The target is an aminoglycoside phosphotransferase family protein from Gammaproteobacteria.

Target sequence: MEELSGGRESAIYRDGEVVYRPLQPWSPTIHLILKHLERENVAESPRFLGVNQEQEVLSFVVGNTYNYPLVGAIATVDALTSVGKLLRKIHDSTVPLLEQVDVNAHKWMLEPREPFEVICHGDFTPYNVALSENTVVGVFDFDTAHPAPRIWDLAYSVYCWSPFKTDSNDKLGTIFEQVTRAKLFCV

Starting minibinder: MASIRERRRRFRDSILEEAKKLAKSNPNSPYAKVIKALVAAASVDDDDDDDDEKFMEELVKFARLLLSL

The two are predicted to dock like this:
Amino acid sequence: MEELSGGRESAIYRDGEVVYRPLQPWSPTIHLILKHLERENVAESPRFLGVNQEQEVLSFVVGNTYNYPLVGAIATVDALTSVGKLLRKIHDSTVPLLEQVDVNAHKWMLEPREPFEVICHGDFTPYNVALSENTVVGVFDFDTAHPAPRIWDLAYSVYCWSPFKTDSNDKLGTIFEQVTRAKLFCV
Amino acid sequence: MASIRERRRRFRDSILEEAKKLAKSNPNSPYAKVIKALVAAASVDDDDDDDDEKFMEELVKFARLLLSL
């Protein structure tokens, strides 16, 4: 998540360890997911803290944040392997949730895709994580979370983290090195 | 935050040039199949609403090949 401070147009506010964001039609579904991640001891996700006057209240995910181009800590092998493990941890933790919920009874920003294996993050990108030194320790912005096959989330994540999405400014190495990073993400 | 369409365009332009070079120099390498899958994803037409779905389907094919390496 990027916080945009655009005067009165900004709808996202931070107050210390708490973030206020506008509610959306899918927010109740995301709150259910965040509460489940808390129950599963996934410390890396935001906590849902409540609703206040058409705003959701989330815990702030502490750590250093980055964007493209990938330089510094975010570009390291340690960041890459730790974030791949984090995605697997999130996916595995959500399997029981899908046994408990009726997917079609909830609102989603992105349409669920059968088979409903896990909750995909849907935007598991270098700019939606937080680092402590070279280790990814947090992920935020679950708005695009939706039930789908694991491979769906993995494919998009690999595309972003290698990264294959790039003009020369976003590029990290040769295409061979990018494929090598993609394999490392998947370990 | 760039749209999937914008990210696909930048991906397509960058990957096609490198893929052409790699395909000429190493057509039988295990990486050739992976590069071909990336080219297929990059080549998805972005003229209509179904193109993001098609892009993701091709990207999933790439990811399956990657996992098989």
């Amino acid at each position: 998540m990027e916080e945009l401070s655009g005067g009165r147009e900004s709808a996202i506010y931070r107050d210390g360890e708490v973030v206020y964001r506008p509610l959306q039609p899918w927010s109740p579904t995301i709150h259910l997911i965040l509460k489940h991640l808390e129950r599963e001891n996934v410390a890396e996700s935001p906590r849902f803290l409540g609703v206040n006057q058409e705003q959701e209240v989330l815990s702030f995910v502490v750590g250093n944040t980055y964007n493209y181009p990938l330089v510094g800590a975010i570009a390291t092998v340690d960041a890459l392997t730790s974030v791949g493990k984090l995605l697997r941890k999130i996916h595995d933790s959500t399997v029981p949730l899908l046994e408990q919920v009726d997917v079609n009874a909830h609102k989603w920003m992105l349409e669920p895709r059968e088979p409903f294996e896990v909750i995909c993050h849907g935007d598991f990108t270098p700019y939606n994580v937080a680092l402590s030194e070279n280790t990814v320790v947090g992920v935020f912005d679950f708005d695009t979370a939706h039930p789908a096959p694991r491979i769906w989330d993995l494919a998009y994540s690999v595309y972003c983290w290698s990264p294959f999405k790039t003009d020369s400014n976003d590029k990290l190495g040769t295409i061979f090195e990018q494929v090598t990073r993609a394999k490392l993400f998947c370990v | 935050m760039a749209s999937i369409r914008e990210r696909r365009r930048r991906f397509r332009d960058s990957i096609l040039e490198e893929a052409k070079k790699l395909a000429k120099s190493n057509p039988n390498s295990p990486y050739a199949k992976v590069i071909k899958a990336l080219v297929a994803a990059a080549s998805v037409d972005d003229d209509d609403d179904d193109d993001d779905e098609k892009f993701m389907e091709e990207l999933v094919k790439f990811a399956r090949l990657l996992l098989s390496l």

All structures and outcomes here come from computational prediction, and none has been measured in an experiment.

The first mutant, L38I+F62H, ranks far worse than the starting design. Binder L38 in helix 2 rests on target F164 and I175, and binder F62 in helix 3 on V158 and F164, but the mutant cannot be placed reliably. A polar histidine may suit this greasy patch poorly, though the branched isoleucine could also be responsible.

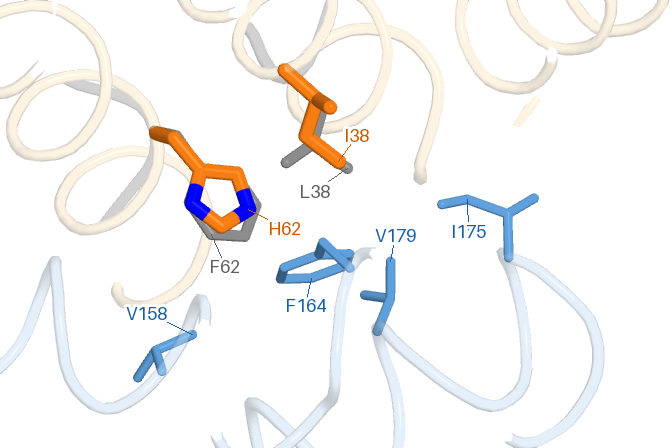
L38I+F62H near target V158, F164, I175 and V179, with old side chains gray, new ones orange and target residues blue. The close-ups each come from a single predicted structure, whose polar contacts are dashed; the text counts only contacts that most of the models share.

V60L comes out behind in the prediction. Both side chains sit in helix 3 against target I151 and W152, and binder L66 even gains contact with target V158. Leucine may be too bulky here, but the contacts do not show why it loses.

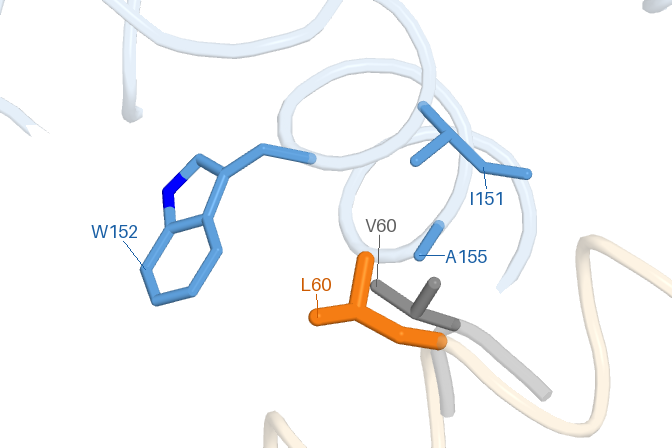
V60L beside target I151, W152 and A155.

The predicted effect of R5F+I15D, both in helix 1, is positive, and this mutant becomes the baseline. Position 5 has no consistent partner before or after, while position 15 gives up its packing on target I175. The binder shifts, parting its F11 from target F164 and its F62 from V158. These losses leave the gain unexplained, and neither swap can be credited alone.

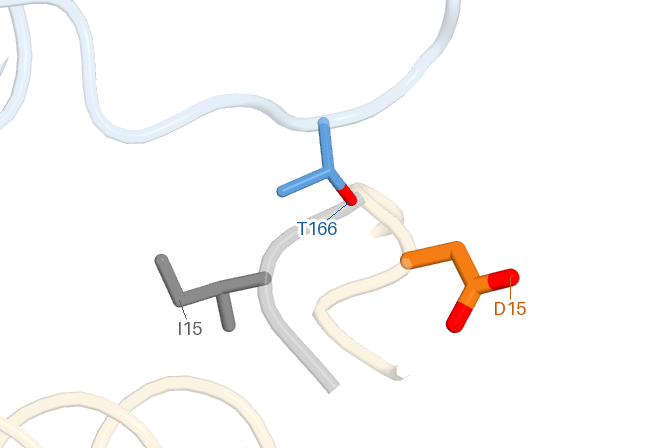
I15D near target T166, with the old binder overlaid on the new pose.

M1G leaves the ranking essentially unchanged and is not kept. The binder's first residue grazes target R8 as methionine and target M109 as glycine, so it probably contributes little. New contacts from binder F11 to target F164 and binder R12 to target S168 bring no clear benefit.

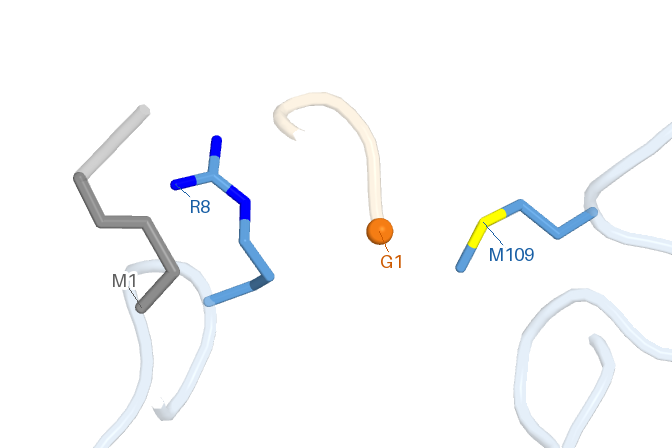
M1G with target R8 and M109, the old binder overlaid on the new pose.

A19P+E53P ranks worse than the baseline. In a shifted pose, P19 in helix 1 reaches target I175, which alanine did not, but helix 3 loses the salt bridge from E53 to target R113. Proline also lacks the backbone NH that helices rely on, so either swap could be costly.

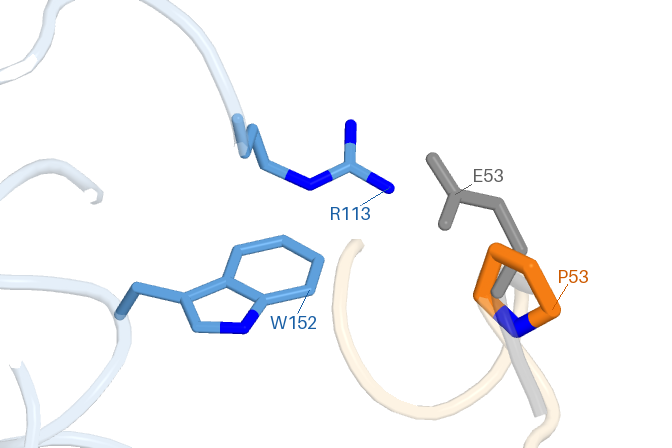
E53P beside target R113 and W152.

With S14E, the prediction is about level, and the baseline stands. Although the pose moves and binder F62 regains target V158, neither serine nor glutamate at this helix 1 position holds a target contact. The added charge apparently has nothing to pair with in this arrangement.

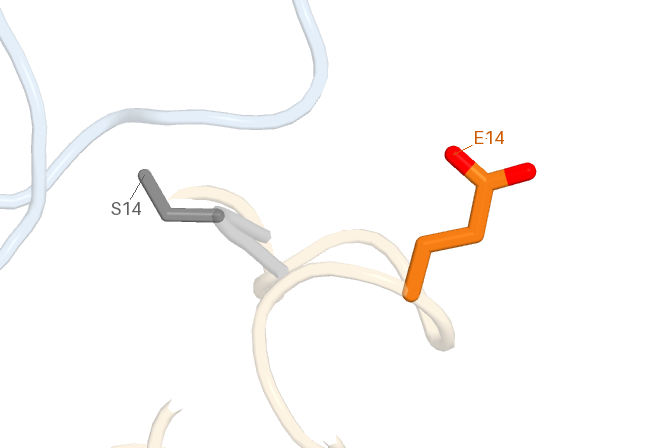
S14E with the old binder overlaid on the new pose and no target residue close enough to draw.

F11M comes out ahead in the prediction and is carried forward. The baseline's phenylalanine has no stable contact, whereas methionine brushes target Y159, F164, T166 and I175. Along the same helix, binder I4 now meets target Y156, E18 meets I175, and R12 hydrogen bonds to the backbone of S168. The flexible side chain may let helix 1 settle more closely.

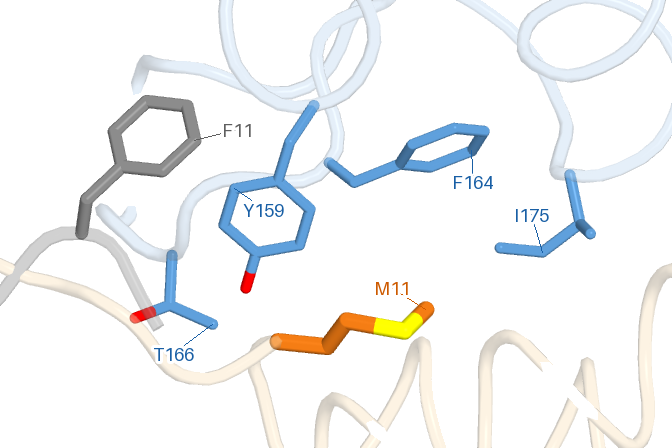
F11M among target Y159, F164, T166 and I175, with the old binder overlaid on the new pose.

F55L has a strongly negative predicted effect. The phenylalanine in helix 3 lies against target Y159, which leucine hardly reaches. Binder L59 also loses target A155, L22 loses I175, and R12 loses its bond to S168. The large ring seems to seat the binder in a way that a smaller hydrophobic group cannot.

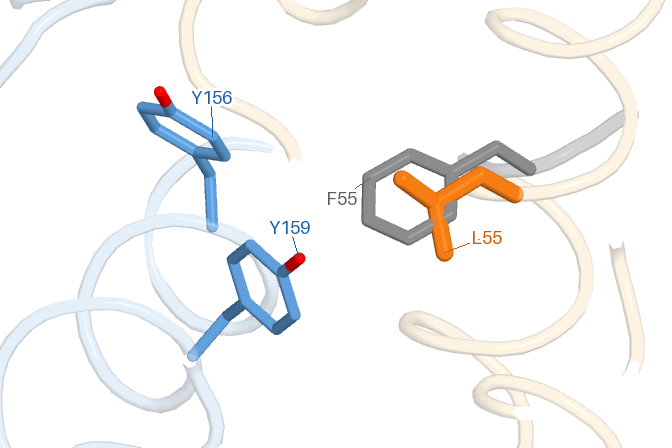
F55L beside target Y156 and Y159.

R8V+R12T+M56Y falls far behind in the prediction and yields no dependable pose. In the baseline, binder R8 skims target K165, R12 engages T166 and S168, and M56 lies on W152 and Y156. Shortening the helix 1 arginines or crowding helix 3 with a rigid ring could each be harmful, and their effects cannot be separated.

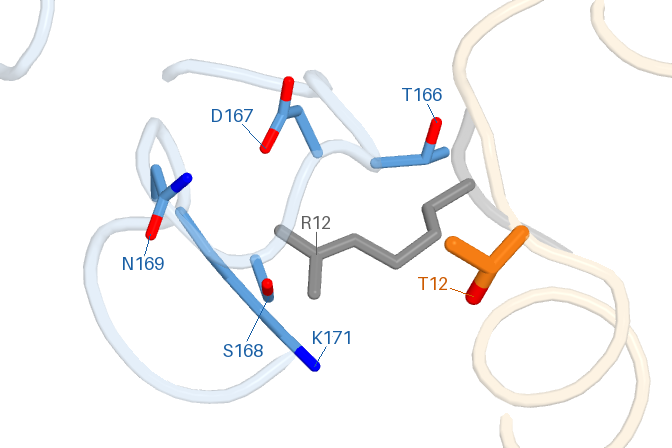
R12T beside the target loop bearing T166, D167, S168, N169 and K171.

For F5S+L59V+R64L, the predicted effect is negative. Position 5 stays clear of the target, and position 64 keeps target I151. In helix 3, V59 retains target A155 and Y159 but lacks leucine's contact with Y156. Binder R7 also loses its hydrogen bond to target Y127, while A63 leaves I151 and L66 leaves V158. Looser packing is a plausible cause, though no swap is isolated.

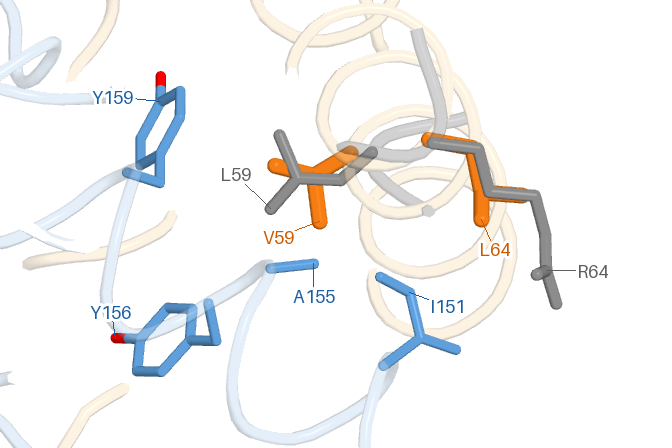
L59V+R64L with target I151, A155, Y156 and Y159.

R9N+E53D+F55L ranks far below the baseline. Binder R9's backbone hydrogen bond to target Y159 gives way to a glancing contact between N9 and T166. The shorter D53 no longer forms a salt bridge with target R113, and L55 again only grazes Y159. Since F55L causes a large drop by itself, this says little about the other swaps.

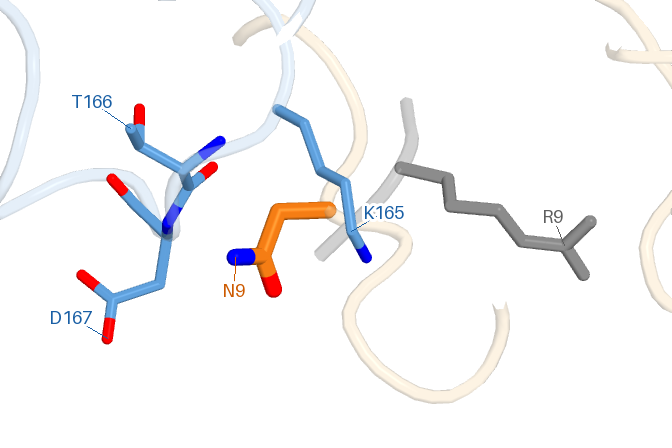
R9N near target K165, T166 and D167, with the old binder overlaid on the new pose.

M56E comes out behind in the prediction. The glutamate keeps methionine's contact with target W152 but loses Y156. It forms a salt bridge with target R113, yet binder E53 loses its own. The swap thus appears to sacrifice hydrophobic packing merely to move a charge pair.

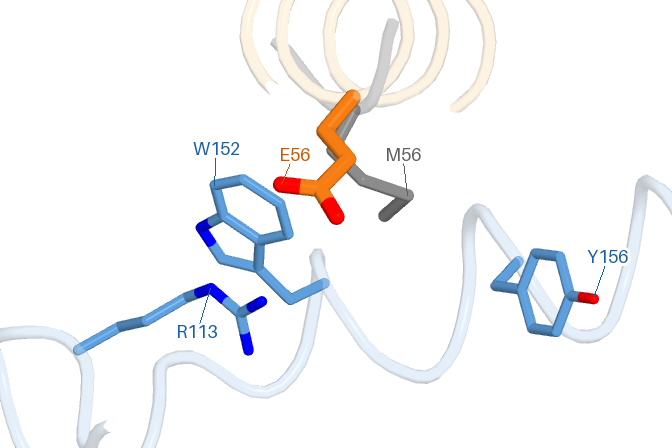
M56E among target R113, W152 and Y156.

L16R+D49P ranks better and becomes the baseline. Neither position, in helix 1 and the loop before helix 3 respectively, contacts the target steadily before or after. The pose shifts, however: binder F5 finds target L110, and binder R8 lies on Y156 and hydrogen bonds to the backbone of G122. Meanwhile, binder I4 leaves target Y156, and the bonds from R9 to Y159 and R12 to S168 disappear. The benefit is probably indirect, perhaps from a more polar surface or a stiffer loop.

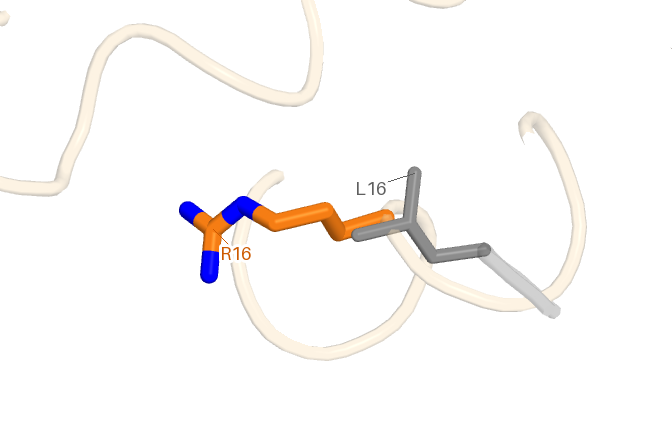
L16R with the old binder overlaid on the new pose and no target residue close enough to draw.

The predicted effect of F62Y is strongly negative. The helix 3 ring trades target F164 for V158, while binder D15, E18 and L22 lose their links to target T166, K171 and I175 respectively. The added hydroxyl probably fits poorly in this nonpolar site, consistent with the earlier mutant carrying histidine here.

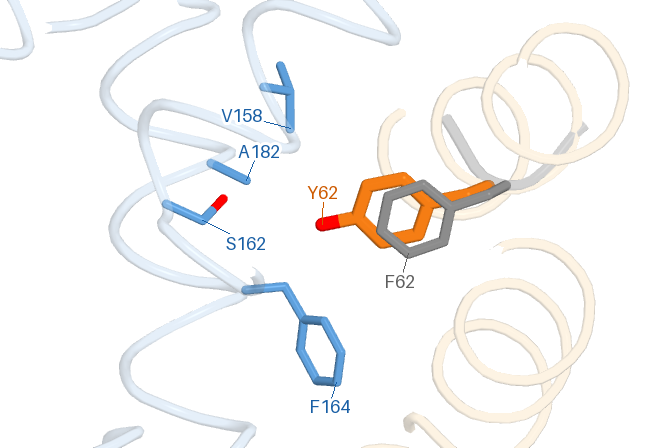
F62Y among target V158, S162, F164 and A182.

S14E+E18D+E58H comes out ahead in the prediction and is kept. Binder S14 only brushes target T166 and D167, whereas E14 forms a salt bridge with K165. Position 18 keeps T166 and exchanges a salt bridge to target K171 for packing and a backbone hydrogen bond at D167. Position 58 remains out of contact. S14E made no difference on an earlier baseline, so any benefit from it may depend on the new pose or the accompanying swaps.

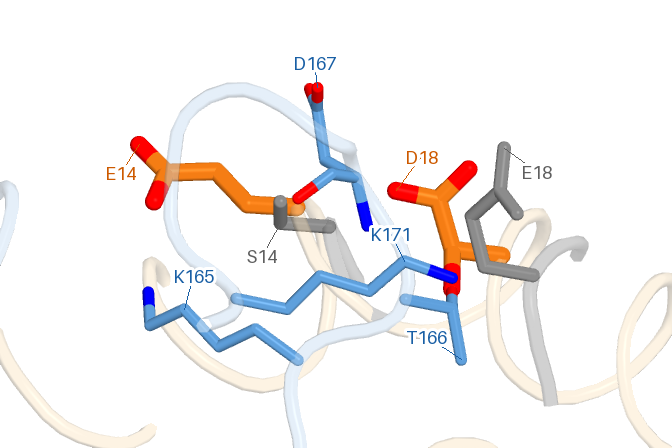
S14E+E18D beside target K165, T166, D167 and K171.

This mutant is the best overall, ranking far above the start with a confidently predicted interface. It carries R5F+F11M+S14E+I15D+L16R+E18D+D49P+E58H.

Final sequence: MASIFERRRRMRDEDREDAKKLAKSNPNSPYAKVIKALVAAASVDDDDPDDDEKFMEHLVKFARLLLSL

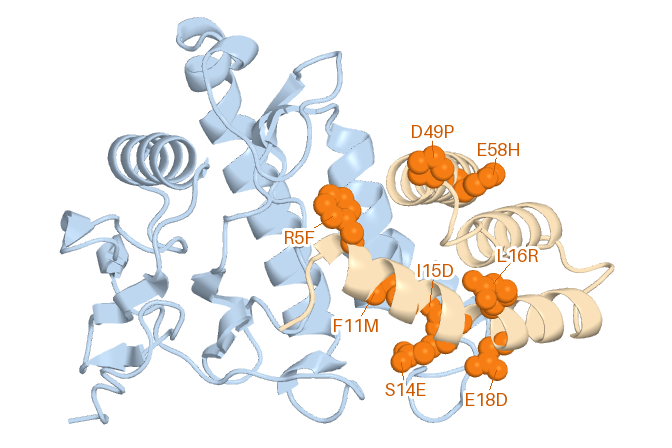
The final complex, with the target pale blue, the binder pale orange and side chains that differ from the start as orange spheres.

The predictions favor a hydrophobic helix 3 against target I151, W152, Y156, Y159 and F164. The clearest preferences are for phenylalanine at binder positions 55 and 62, followed by methionine at 56 and valine at 60. Binder L38, L59 and a glutamate at 53 long enough to reach target R113 also look worth keeping, though the evidence comes from combined swaps.

Helix 1 offers more room for change. The predictions favor flexible methionine at 11, and the best design has E14 and D18 facing the target's K165–D167 loop, F5 on target L110, and R7 and R8 bonding to target D123 and G122. They disfavor a smaller side chain at 55, a charge at 56, a larger side chain at 60, a polar ring at 62 and, less certainly, prolines within the helices.